Target, a DUF1439 domain-containing protein from Burkholderiales: MRMWLAMVALGLLLGCSPEYNWRQMDVAGGMVQALFPDRPDVVRRTLKFAGQDVDFTMTAATVNGAVFAVGYAKLPEALVRDKAGRVRMGQTVVASFYQNLGIDVPDQLPAFGRPFDITGRPDGKKTMRLRAVTWVLPHALVEGIVTARADEFPESQANEFLQGLKAGDQ

Starting minibinder, 68 residues: MSKEDGKFIARYFAASVFLGVLISDEEDRKYAIKKLAELFEEIKDFSDEEKREALEEFLDEFEKRNKQ

The site combined a largely hydrophobic sheet surface (target Val43, Leu47, Phe56, Met58, Val67, Ile145), charged strand residues (Asp41, Arg45) and a polar stretch of helix (Gln99, Asn100). Binder helix 1 lay across the sheet, helix 2 met the target helix, and helix 3 passed target Arg45. All structures and outcomes here were computed by a prediction model, and no binding was measured.

## Variant 1: R11K/E56K

R11K/E56K ranked far worse than the starting design, the initial baseline. Binder Arg11 had formed a salt bridge with target Asp41 and rested on Val43, while binder Glu56 had paired with target Arg45. The variant could not be placed reliably. Lysine near Arg45 suggests repulsion, but the swaps were not separated.

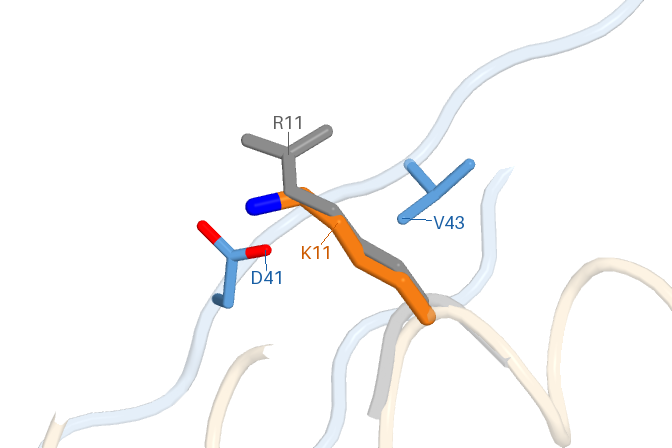
R11K overlaid on the earlier pose, with the old side chain gray, the new one orange, and target Asp41 and Val43 blue. Throughout, dashed lines are the polar contacts of just the one model drawn; only those that persist from model to model count as bonds in the text.

## Variant 2: R11P/E63K

Predicted binding was sharply reduced by R11P/E63K. Both swaps removed salt bridge partners, binder Arg11 for target Asp41 and binder Glu63 for target Arg45, and no dependable pose emerged. Proline may also have distorted helix 1, and lysine may have repelled Arg45.

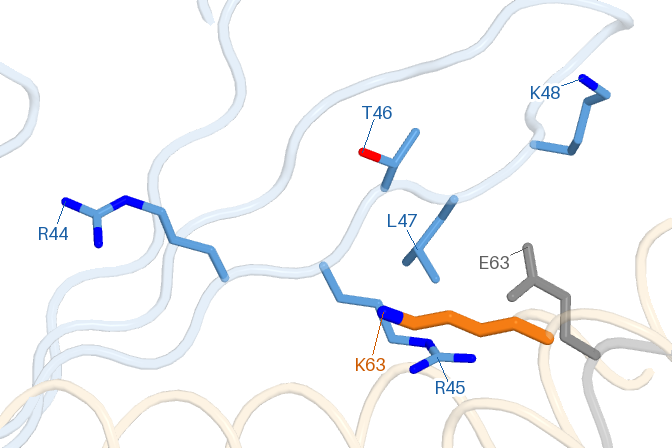
E63K overlaid on the earlier pose, beside target Arg44 through Lys48.

## Variant 3: I33F

I33F was predicted to be advantageous and became the baseline. On binder helix 2, Ile33 had only grazed target Asn100, whereas Phe33 lay against both Gln99 and Asn100. The ring probably spanned a gap that isoleucine could not. Although polar, side-chain amides offer flat surfaces for aromatic packing.

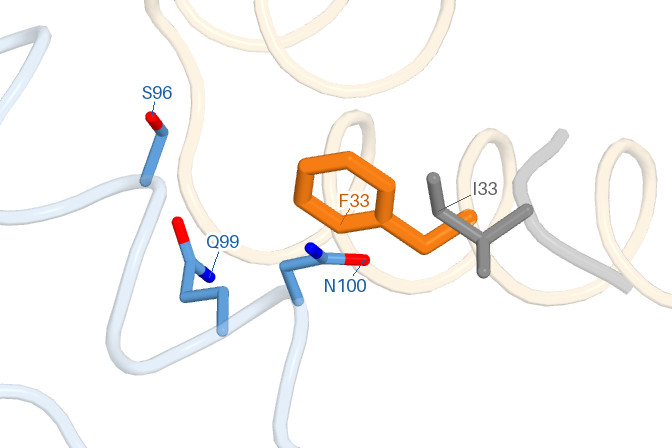
I33F with target Ser96, Gln99 and Asn100.

## Variant 4: L59Y

With L59Y, computed binding went down steeply. Leu59 on binder helix 3 had leaned against target Arg45, and the tyrosine variant had no trustworthy pose. The larger, stiffer side chain may not have fitted beside an arginine already surrounded by the binder's acidic residues.

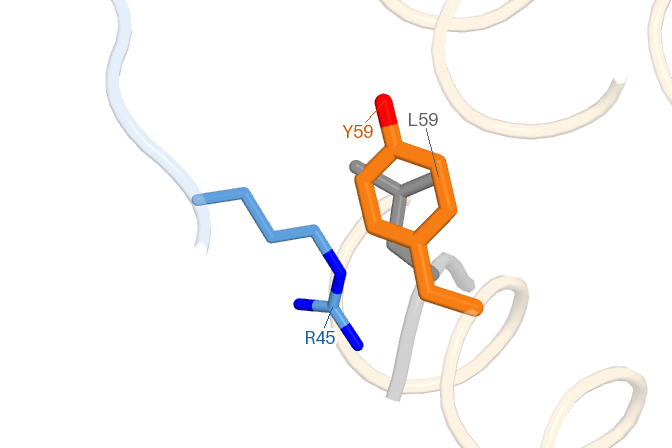
L59Y beside target Arg45.

## Variant 5: K7R/D60N

K7R/D60N ranked better, and both swaps were carried forward. Binder Lys7 had packed against target Asp41, which Arg7 only brushed. At binder position 60, a salt bridge to target Arg45 became a hydrogen bond, and elsewhere binder Phe33 gained contact with target Ser96. The local changes do not readily explain the gain, and neither swap can be credited alone.

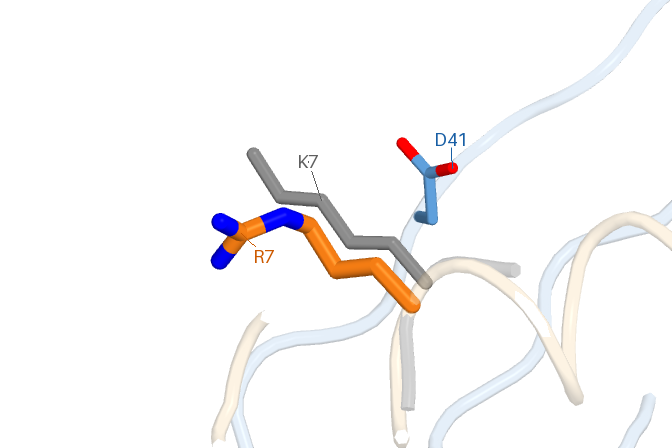
K7R beside target Asp41.

## Variant 6: S16H

S16H was expected to hurt badly. Ser16 on binder helix 1 had hydrogen bonded to target Asn100, and histidine kept that bond while adding packing. However, binder Phe33 lost its packing against target Ser96 and Asn100, and binder Glu26 lost its backbone hydrogen bond to target Gln99. The larger ring plausibly crowded helix 2 away.

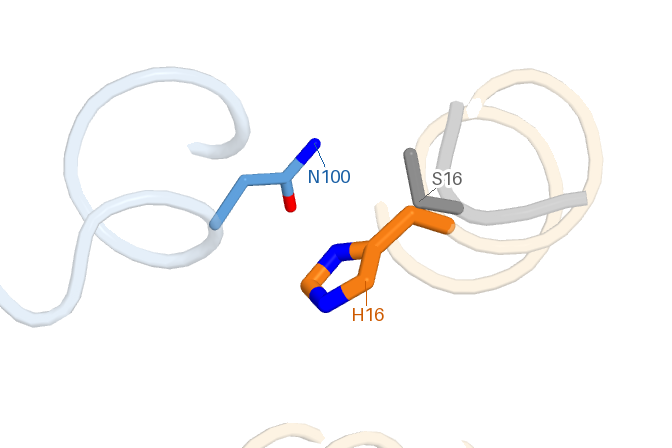
S16H next to target Asn100.

## Variant 7: L59K

L59K was predicted to be severely damaging. Where binder Leu59 had offered target Arg45 a nonpolar surface, lysine brought a like charge, and the model found no convincing arrangement. Since tyrosine also fared poorly, this position seemed to prefer a moderately sized hydrophobic residue.

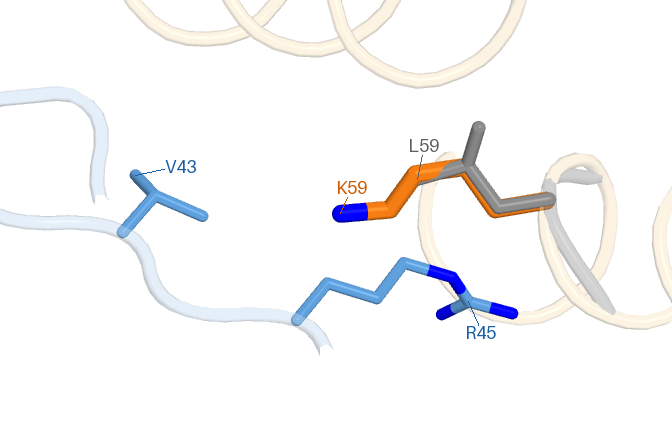
L59K overlaid on the earlier pose, with target Val43 and Arg45.

## Variant 8: G6A

Predicted binding was essentially unchanged by G6A, so glycine stayed. Binder Ala6 preserved the backbone hydrogen bond to target Thr62 and added packing there, while binder Met1 lost contact with target Gly65. There was apparently room for a methyl group, but no net benefit.

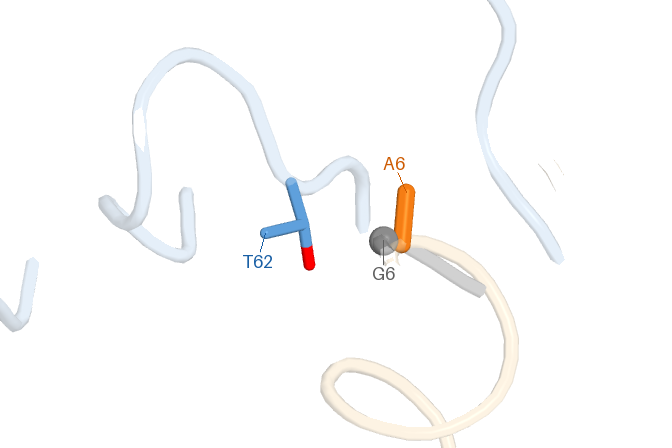
G6A against target Thr62.

## Variant 9: K67N

K67N ranked about level with the baseline and was not kept. Lys67, in the binder's tail, had no consistent target contact, and asparagine merely skimmed target Lys48. The position was probably too peripheral for this swap to matter.

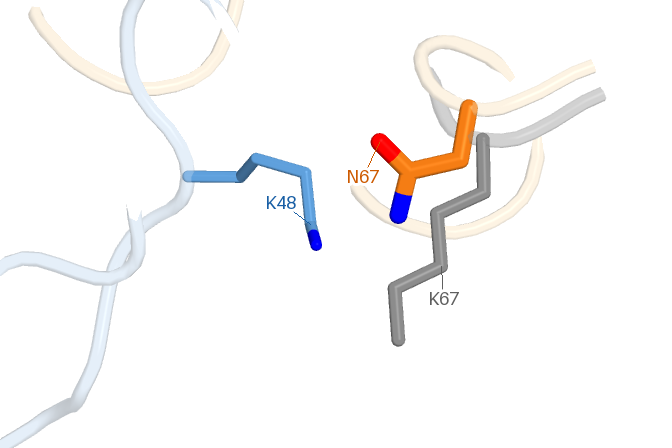
K67N near target Lys48.

## Variant 10: F13S/A14F

Computed binding dropped heavily with F13S/A14F. Binder Phe13 had covered target Met58, Val67, Ala69, Leu130, Ile145 and Thr147, while binder Ala14 had sat against target Val43 and Met58. The new placement was uncertain. Serine may have left a hydrophobic patch uncovered, phenylalanine may have overfilled the neighboring space, or both.

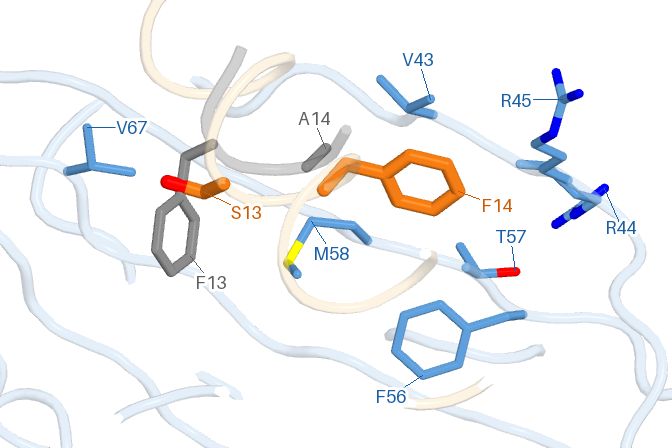
F13S/A14F with target residues including Val43, Phe56, Met58 and Val67.

## Variant 11: V21L

V21L ranked worse than the baseline. On binder helix 1, leucine retained valine's contacts with target Leu47 and Phe56 and also reached Val93. The contacts do not explain the decline, though the longer side chain may have fitted less comfortably.

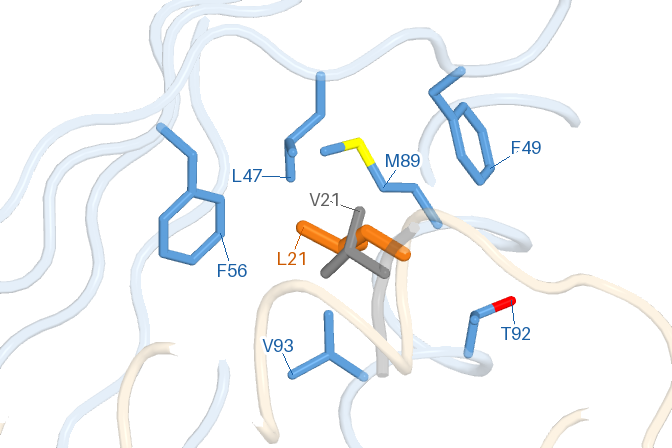
V21L among target residues including Leu47, Phe56 and Val93.

## Variant 12: F33N

F33N greatly reduced predicted binding. Binder Phe33 had spanned target Ser96, Gln99 and Asn100, but asparagine scarcely reached Asn100. Binder Ile9, Ala10 and Phe13 also lost contact with target Thr62, Ala60 and Met58, respectively. Together with I33F, this suggested that broad packing suited this polar patch better than matching its polarity.

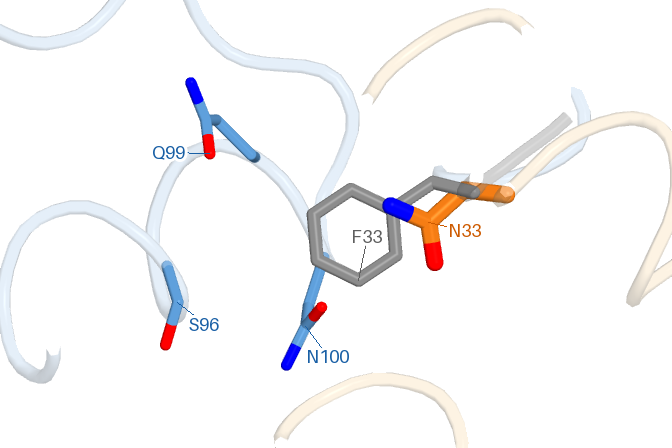
F33N facing target Ser96, Gln99 and Asn100.

## Variant 13: N60D/E63Y

N60D/E63Y was predicted to be highly damaging. Binder Asp60 regained its salt bridge to target Arg45, but position 63 gave one up, with tyrosine instead hydrogen bonding to the target Thr46 backbone and touching Leu47. Binder Ile9 shifted from target Thr62 to Val67, and binder Ala10 and Phe13 lost contact with target Ala60 and Met58, respectively. The pair may have unsettled helix 1, although neither swap was tested alone.

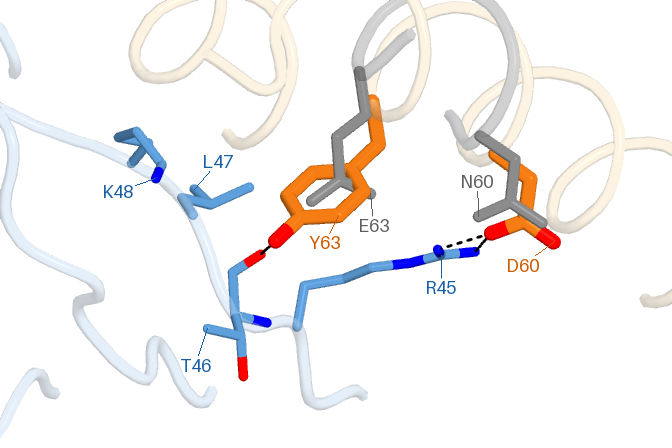
N60D/E63Y with target Arg45, Thr46, Leu47 and Lys48.

## Variant 14: F18I

F18I ranked much worse. Binder Phe18 had stretched across target Val43, Arg44, Arg45, Leu47, Phe56 and Met58. Isoleucine retained only Arg45 and Phe56, and binder Phe13 lost contact with target Met58. Hydrophobicity alone apparently could not replace the ring's breadth.

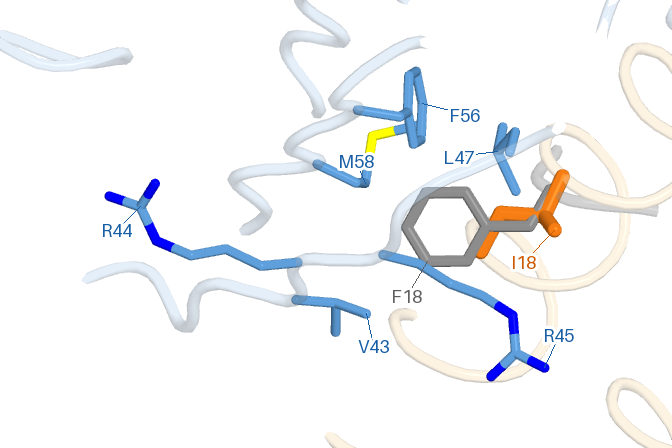
F18I with target Val43, Arg44, Arg45, Leu47, Phe56 and Met58.

## Variant 15: F13D

With F13D, computed binding fell drastically. The swap replaced the binder ring that had covered the patch around target Val67, Leu130 and Ile145, and no reliable complex was predicted. Burying a short, charged side chain there would likely cost hydration as well as packing.

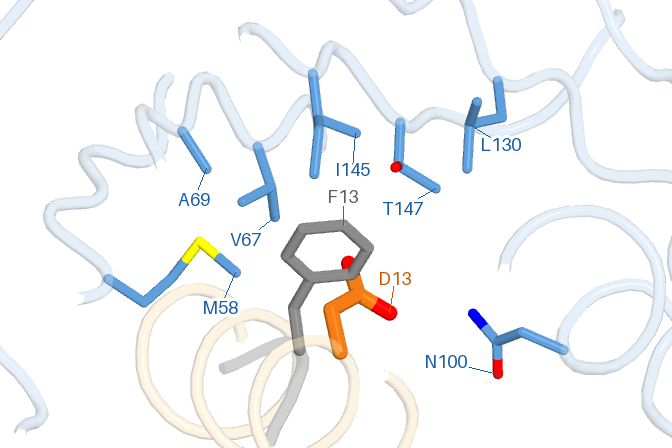
F13D with target residues including Met58, Val67, Leu130 and Ile145.

## Variant 16: R7N

R7N was expected to hurt greatly. Both arginine and asparagine made only glancing contact with target Asp41, yet binder Ile9, Phe13 and Leu22 lost packing against target Thr62, Met58 and Leu47, respectively. Lysine and arginine had both served in baselines, so longer-range attraction to Asp41 may have mattered, but the direct contacts leave this unexplained.

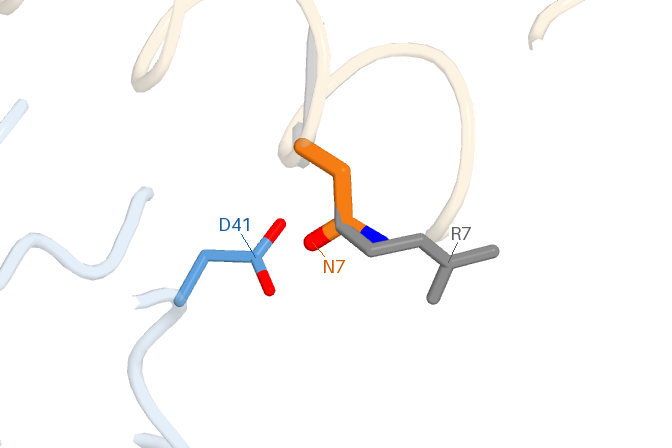
R7N near target Asp41.

## Variant 17: A14I

A14I improved predicted binding and was kept. Binder Ile14 held alanine's contacts with target Val43 and Met58 and added Ala60, although binder Phe13 lost contact with target Met58. Isoleucine probably filled spare room over the sheet. Whether phenylalanine was too large here remained open, since it was only tried alongside F13S.

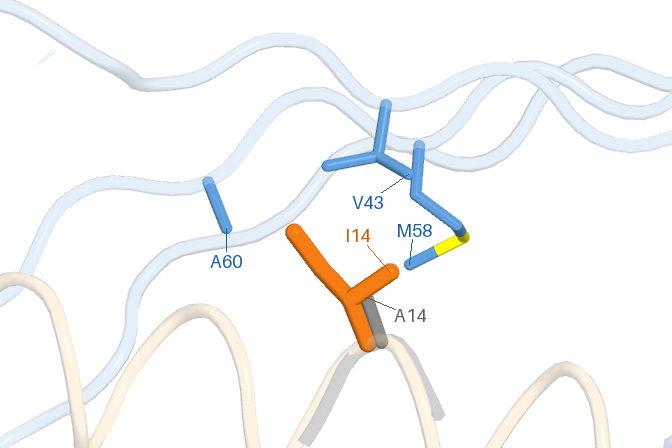
A14I against target Val43, Met58 and Ala60.

## The final design and what the target favors

The best design carried K7R/A14I/I33F/D60N and ranked far better than the start, with a confidently predicted interface.

Final sequence: MSKEDGRFIARYFIASVFLGVLISDEEDRKYAFKKLAELFEEIKDFSDEEKREALEEFLNEFEKRNKQ

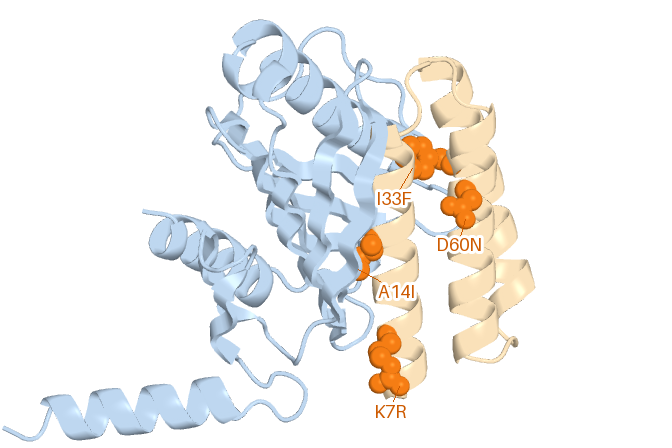
The final complex, with the target pale blue, the binder pale orange and the K7R/A14I/I33F/D60N side chains as orange spheres.

The predictions favored a closely fitted hydrophobic face on binder helix 1: broad aromatic rings at 13 and 18, isoleucine at 14 and compact valine at 21. Against the target helix, they favored an aromatic ring at binder position 33 and a small hydrogen bonding residue at 16.

Around that core, the preferred design placed binder Arg7 and Arg11 near target Asp41, and surrounded target Arg45 with binder Glu56, Leu59, Asn60 and Glu63. The evidence for positions 11, 56, 60 and 63 came only from paired swaps, so those preferences are less certain.

The predictions argued against positive charge near target Arg45, proline within binder helix 1, smaller or polar replacements for the binder's interface rings, asparagine at 7, and extra bulk at 16, 21 or 59. An added contact was not enough by itself, especially when neighboring packing was lost.